The starting design is a 67-residue minibinder that lays its first helix against a helix of its target, an Archease domain-containing protein from unclassified Candidatus Omnitrophota. All structures and outcomes here are computed predictions, and real binding may differ.

Target: MKRYEQFPHTADIGVRAFGRDLKELFENAAFAMFDVIADLEGLKSSIEEKFELKAESYEELLVAWLDELLYNFYTKQIIFSEFKVDEIAENRIKARAFGRSVGANRNRLKTEIKAATYHNLEIKKKDSGYEVEIVFDV

Starting design: EYTLEQQARIFEIQFRRVLRQHGYRVTEKSEELAEEAFEEFRRLAEENNIEFDPEIVRAFIEEYLGL

A model of the two together, with the target as the first chain:
């Protein structure tokens, strides 16, 4: 199954992420976001960050998850490239992300993302699993 | 350590995090308010020689929102 695909959205960037279950959907959404931010090919992880987050719905949880990863990108200068959701429920997520310092990898940076937005955000269940369209403010 | 653009991104994300932690929904209005709050933070920081620090930013945002 394809992890995600990109679509144009005015001056911003849209991605459509896929997953066979919600864990994989959240993992692939995070991968999509960082694949927009940087060239991830051949990047080997040396840093692990752990996350526990709460929200009122899956859609709010998704945005909170992406926001927390962005926060770590900007504050800690980490390019994340691998994601593992350990627990997910409508009101909480427990996950790990793996990456490498921007440092010598600055030339991998492509697009700055300001935020994942709530624009038409809805996690949809399909025959083959889940999908969600996310518009990133860039 | 952070460029002005990085500071803006960190501030805006921290603004959303503070809202969520206090049980508020993040909306399109929140983005407009965050931009206004950042401009005010910059004016005060410049006037008072305040270093950009995520904990100072968090405290400022909580005070700005009356939390």
């Amino acid at each position: 199954m394809k992890r995600y695909e990109q679509f144009p959205h005015t001056a911003d960037i849209g991605v459509r992420a896929f997953g066979r279950d919600l864990k994989e959907l959240f993992e692939n959404a995070a991968f999509a976001m960082f694949d927009v931010i940087a060239d991830l090919e051949g990047l080997k992880s040396s840093i692990e960050e752990k996350f526990e987050l709460k929200a009122e719905s899956y859609e709010e949880l998704l945005v909170a998850w992406l926001d927390e990863l962005l926060y770590n990108f900007y504050t800690k200068q980490i390019i994340f490239s691998e994601f593992k959701v350990d627990e997910i429920a409508e009101n909480r997520i427990k996950a790990r992300a793996f990456g490498r310092s921007v440092g010598a990898n600055r030339n991998r940076l492509k697009t700055e993302i300001k935020a994942a937005t709530y624009h038409n955000l809805e996690i949809k269940k399909k025959d083959s699993g889940y999908e969600v369209e996310i518009v990133f403010d860039v | 350590e952070y460029t002005l653009e990085q500071q803006a991104r960190i501030f805006e994300i921290q603004f959303r995090r503070v809202l969520r932690q206090h049980g508020y929904r993040v909306t399109e209005k929140s983005e407009e308010l965050a931009e206004e709050a950042f401009e005010e933070f910059r004016r005060l920081a410049e006037e008072n020689n305040i270093e950009f620090d995520p904990e100072i930013v968090r405290a400022f945002i909580e005070e700005y929102l009356g939390l």

The binder's Ile10, Ile13 and Gln14 cover a patch around the target's Tyr71 and Tyr74. Further along, its Arg16, Arg17, Arg20 and Arg25 pair with the target's acidic Glu60, Asp67 and Glu68, while its loop residue Val26 rests on target Tyr118.

Round 1 tries Arg9Ile. The arginine lies against target Tyr74 and Lys114, bringing two positive charges together. The change is predicted to boost binding and is kept. Isoleucine retains both contacts and adds target Glu112, probably preserving the packing while relieving repulsion. Elsewhere, binder Arg16 and Arg20 gain hydrogen bonds, and binder Tyr2 loses one.

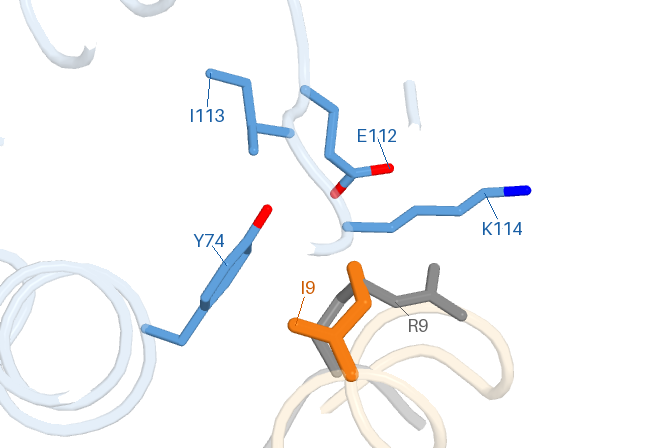
Arg9Ile, with the old side chain in gray, the new one in orange, and target Tyr74, Glu112 and Lys114 in blue. Each close-up shows one of several predicted models, with close polar atoms joined by dashes; the description keeps to bonds found in a majority of the models.

Round 2 makes Ile13Tyr, where isoleucine nestles among target Asp67, Leu70 and Tyr71. By the model, this variant is much less likely to bind than the best design so far. Tyrosine gains a hydrogen bond to target Glu68 but leaves Leu70, suggesting that the ring is too large for the isoleucine's niche.

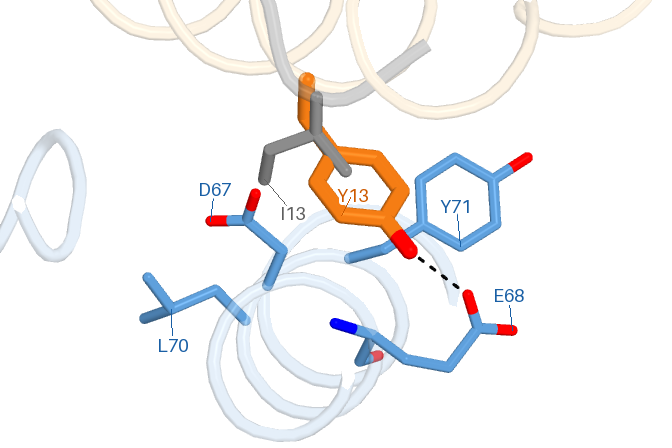
Ile13Tyr among target Asp67, Glu68, Leu70 and Tyr71.

In round 3, Arg20His replaces a side chain that touches target Ala64, forms a salt bridge with Asp67 and hydrogen-bonds to Tyr118. The change is predicted to be neutral and is not adopted. Histidine keeps only the Ala64 contact, so the arginine's polar links may add little net stability.

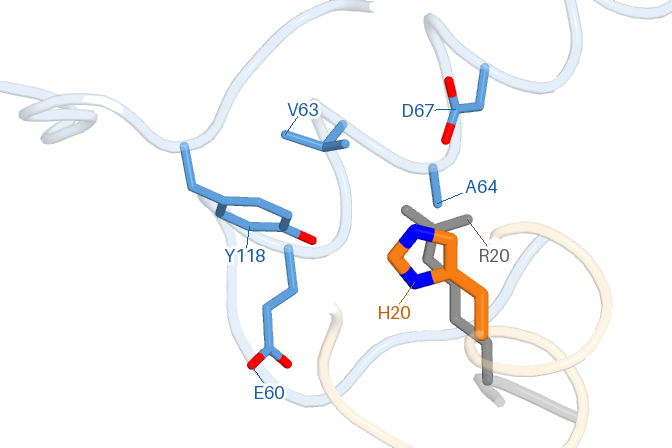
Arg20His beside target Ala64, Asp67 and Tyr118.

Round 4 tests Gln14Leu, at a residue leaning on target Tyr71. This is predicted to be beneficial and is carried forward. Leucine meets the same ring, and its hydrocarbon surface probably suits an aromatic partner better than a polar amide does.

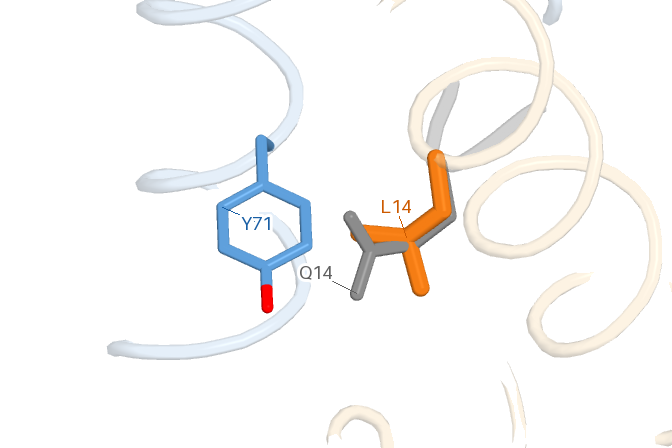
Gln14Leu next to target Tyr71.

Round 5 introduces Arg16Trp. The arginine pairs with target Asp67 and hydrogen-bonds to the backbone of Ala116. The swap is predicted to be very harmful, and the binder can no longer be placed reliably. A bulky, uncharged ring cannot form the salt bridge and may also crowd the site.

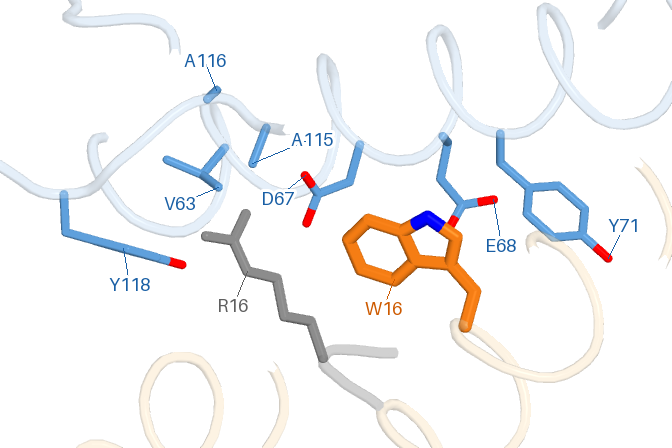
Arg16Trp, overlaid on the earlier pose, with target Asp67, Ala116 and Tyr118.

Round 6 applies Ile13Leu to the contact with target Asp67, Leu70 and Tyr71. Predicted binding hardly moves, so isoleucine stays. Leucine reaches the same three residues. Together with the tyrosine result, this suggests that size and aliphatic character matter more here than branching.

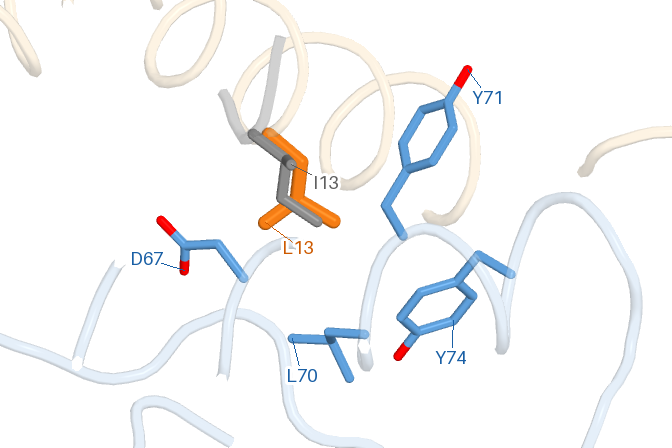
Ile13Leu facing target Asp67, Leu70 and Tyr71.

In round 7, Ile9Val shortens the side chain touching target Tyr74, Glu112 and Lys114. The change is predicted to be harmless, though it is not kept. Valine loses only Glu112, which hints that the earlier gain here owed more to removing the positive charge than to that added contact.

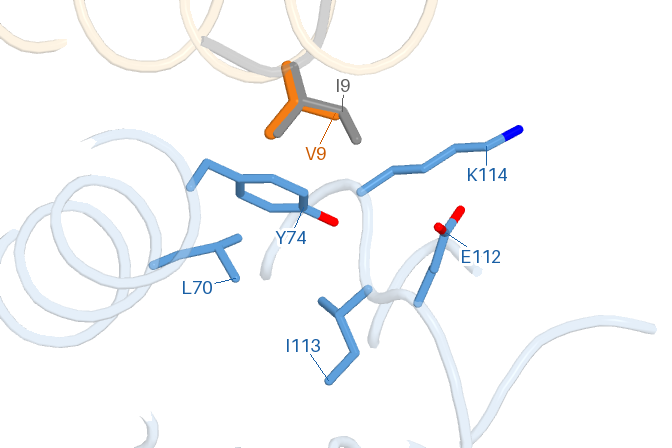
Ile9Val near target Tyr74, Glu112 and Lys114.

Round 8 tries Arg20Asn, again at the arginine linked to target Ala64, Asp67 and Tyr118. By the model, the variant is about as likely to bind, and arginine remains. Asparagine only grazes the target, but binder Arg25 settles against target Glu56 and Glu60, perhaps compensating.

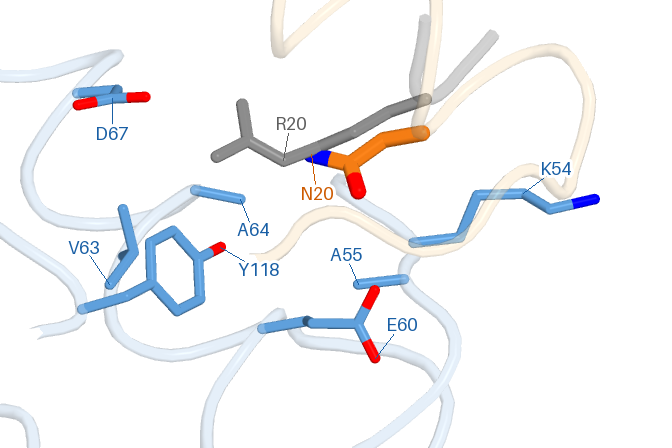
Arg20Asn with target Lys54, Ala55, Glu60 and Ala64.

Round 9 replaces the same arginine, with its three partners, through Arg20Ile. This is predicted to diminish binding and is dropped. Isoleucine touches target Ala55 instead, and binder Arg16 loses its bond to the target backbone. Histidine cost that bond too without a penalty, so a likelier explanation is that a branched, nonpolar group suits these polar surroundings poorly.

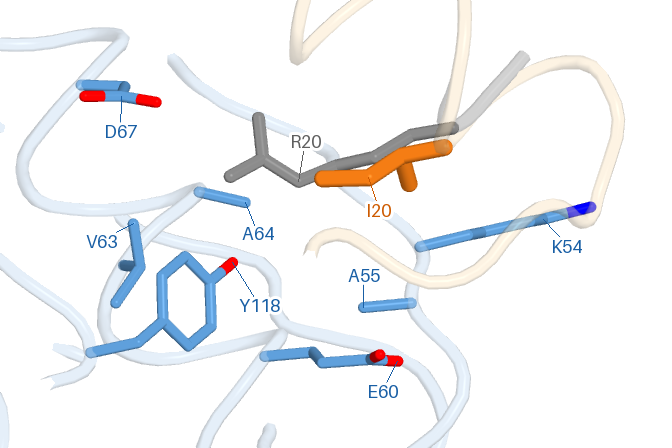
Arg20Ile with target Ala55, Ala64, Asp67 and Tyr118.

Round 10 combines Arg16Pro+Val26Tyr. The arginine holds target Asp67 and Ala116, and the valine sits against target Tyr118. The pair is predicted to be strongly deleterious, leaving no dependable bound arrangement. Proline removes a salt bridge and tends to break helices, while tyrosine may be too bulky, but their effects cannot be separated.

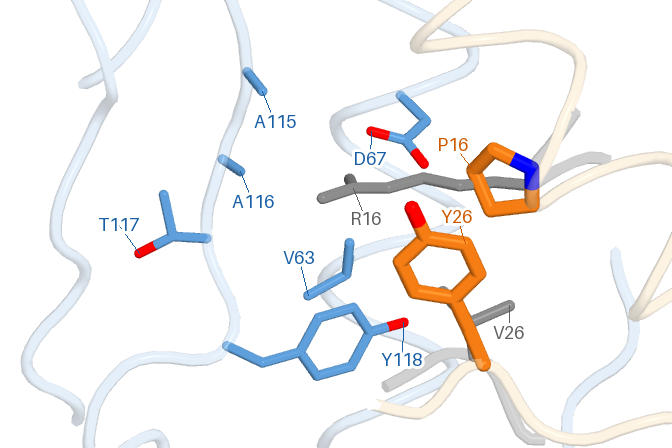
Arg16Pro+Val26Tyr, overlaid on the earlier pose, with target Asp67, Ala116 and Tyr118.

Round 11 makes Glu5Thr+Gln6Glu. The original glutamate pairs with target Lys114 but lies near the like-charged Glu112, and the glutamine touches target Tyr74. The predicted effect is neutral, and the pair is set aside. Binder Glu6 keeps the tyrosine contact, while Thr5 scarcely reaches the target, possibly giving up an attraction and a repulsion that cancel.

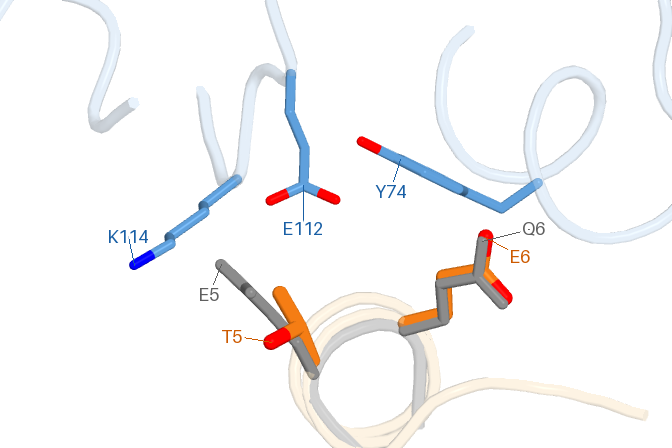
Glu5Thr+Gln6Glu beside target Tyr74, Glu112 and Lys114.

In round 12, Ile9Tyr+Ile10Gln alters two residues that share target Tyr74. The first also meets target Glu112 and Lys114, and the second Tyr71 and Thr75. The model finds this design far less likely to bind and cannot settle on a placement. Extra bulk at one position, polarity at the other, or both may spoil the hydrophobic fit.

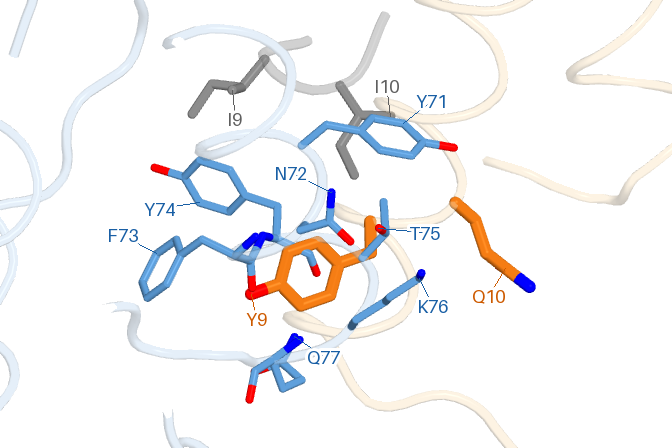
Ile9Tyr+Ile10Gln, overlaid on the earlier pose, with target Tyr71, Tyr74 and Thr75.

Round 13 tests Gln6Glu+Glu12Ala. The glutamine rests on target Tyr74, whereas binder Glu12 has no lasting target contact. Together the changes are predicted to be helpful, and both enter the best design so far. Binder Glu6 still touches Tyr74, and binder Arg20 takes over from Arg25 in pairing with target Glu60. Alanine may steady the helix, but the contacts do not clearly explain the gain, and neither change is tested alone.

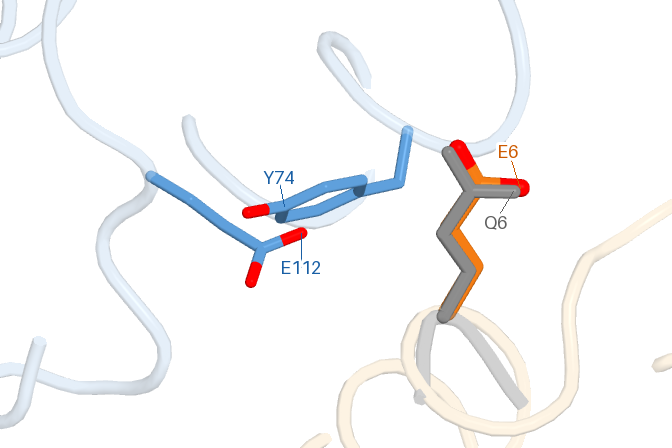
Gln6Glu near target Tyr74 and Glu112.

Round 14 tries Glu5Thr by itself, where the glutamate now touches target Glu112 and still pairs with Lys114. Binding is predicted to stay about level, so glutamate is retained. Threonine merely brushes both residues, again consistent with opposing charge effects being lost together.

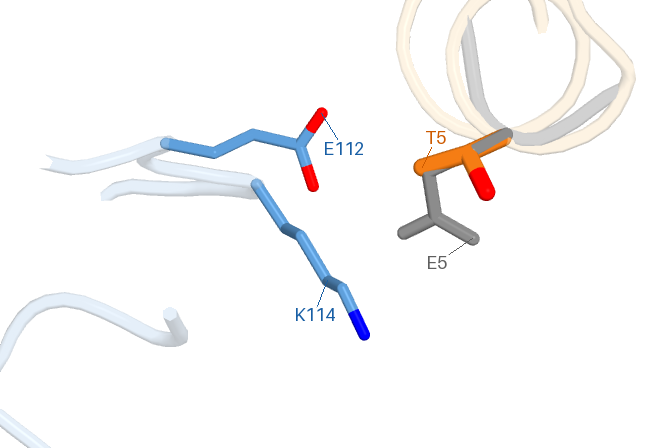
Glu5Thr beside target Glu112 and Lys114.

Round 15 repeats Ile13Leu in the updated design, where isoleucine still meets target Asp67, Leu70 and Tyr71. Once more it is predicted to be harmless and is not taken up. All three contacts persist, so the two side chains appear interchangeable here.

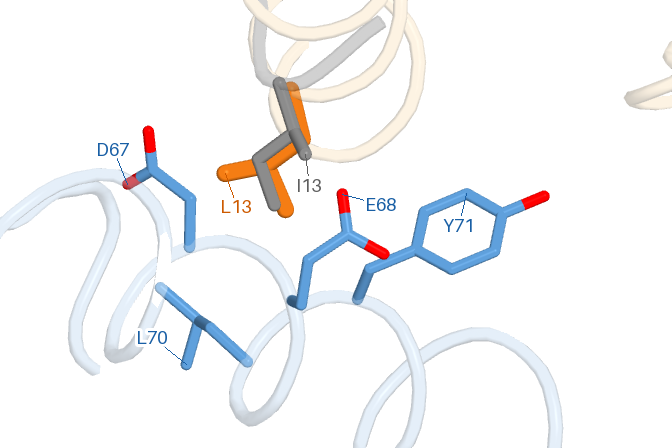
Ile13Leu among target Asp67, Glu68, Leu70 and Tyr71.

Round 16 makes Val26Asn, at the loop residue resting on target Tyr118. This is predicted to diminish binding sharply and is discarded. Asparagine finds no stable contact, and binder Arg20 loses its links to target Glu60 and Tyr118. The valine probably acts as a hydrophobic anchor for this end of the interface.

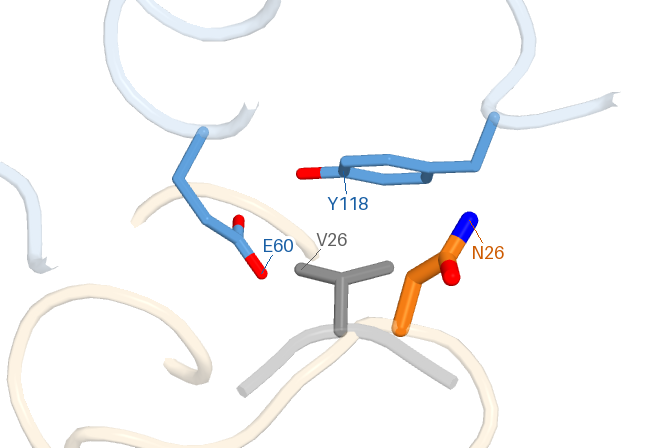
Val26Asn with target Glu60 and Tyr118.

The best design overall comes from round 13 and carries Gln6Glu+Arg9Ile+Glu12Ala+Gln14Leu. By the model, it is far more likely to bind than the starting design, and its interface is predicted with confidence.

Final design: EYTLEEQAIIFAILFRRVLRQHGYRVTEKSEELAEEAFEEFRRLAEENNIEFDPEIVRAFIEEYLGL

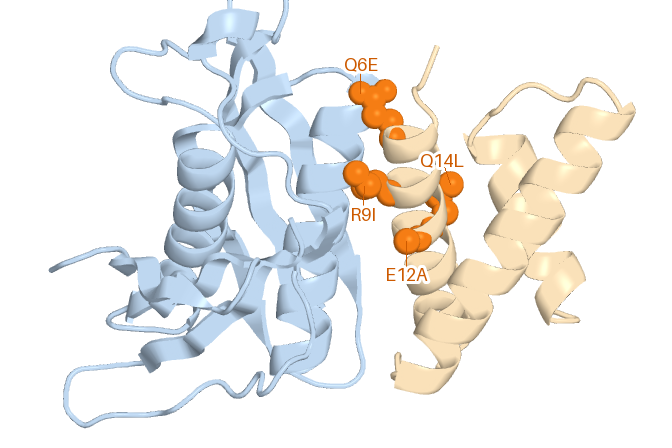
The final complex, with the target in pale blue, the binder in pale orange and the changed side chains as orange spheres.

Against this target, the predictions favor a helix that presents aliphatic side chains to the target's Leu70, Tyr71 and Tyr74. On the binder, that means isoleucine or valine at position 9, isoleucine or leucine at 13, leucine at 14 and probably isoleucine at 10. They also favor keeping Arg16 opposite target Asp67 and Val26 against target Tyr118. Binder Glu6 and Ala12 are favored as a pair. Position 5 accepts glutamate or threonine, and position 20 accepts arginine, histidine or asparagine.

The predictions argue against a positive charge at binder position 9, large rings at 13 or 16, isoleucine at 20 and a polar residue such as asparagine at 26. Arg16Pro+Val26Tyr and Ile9Tyr+Ile10Gln are also strongly disfavored, although that evidence applies only to the combinations.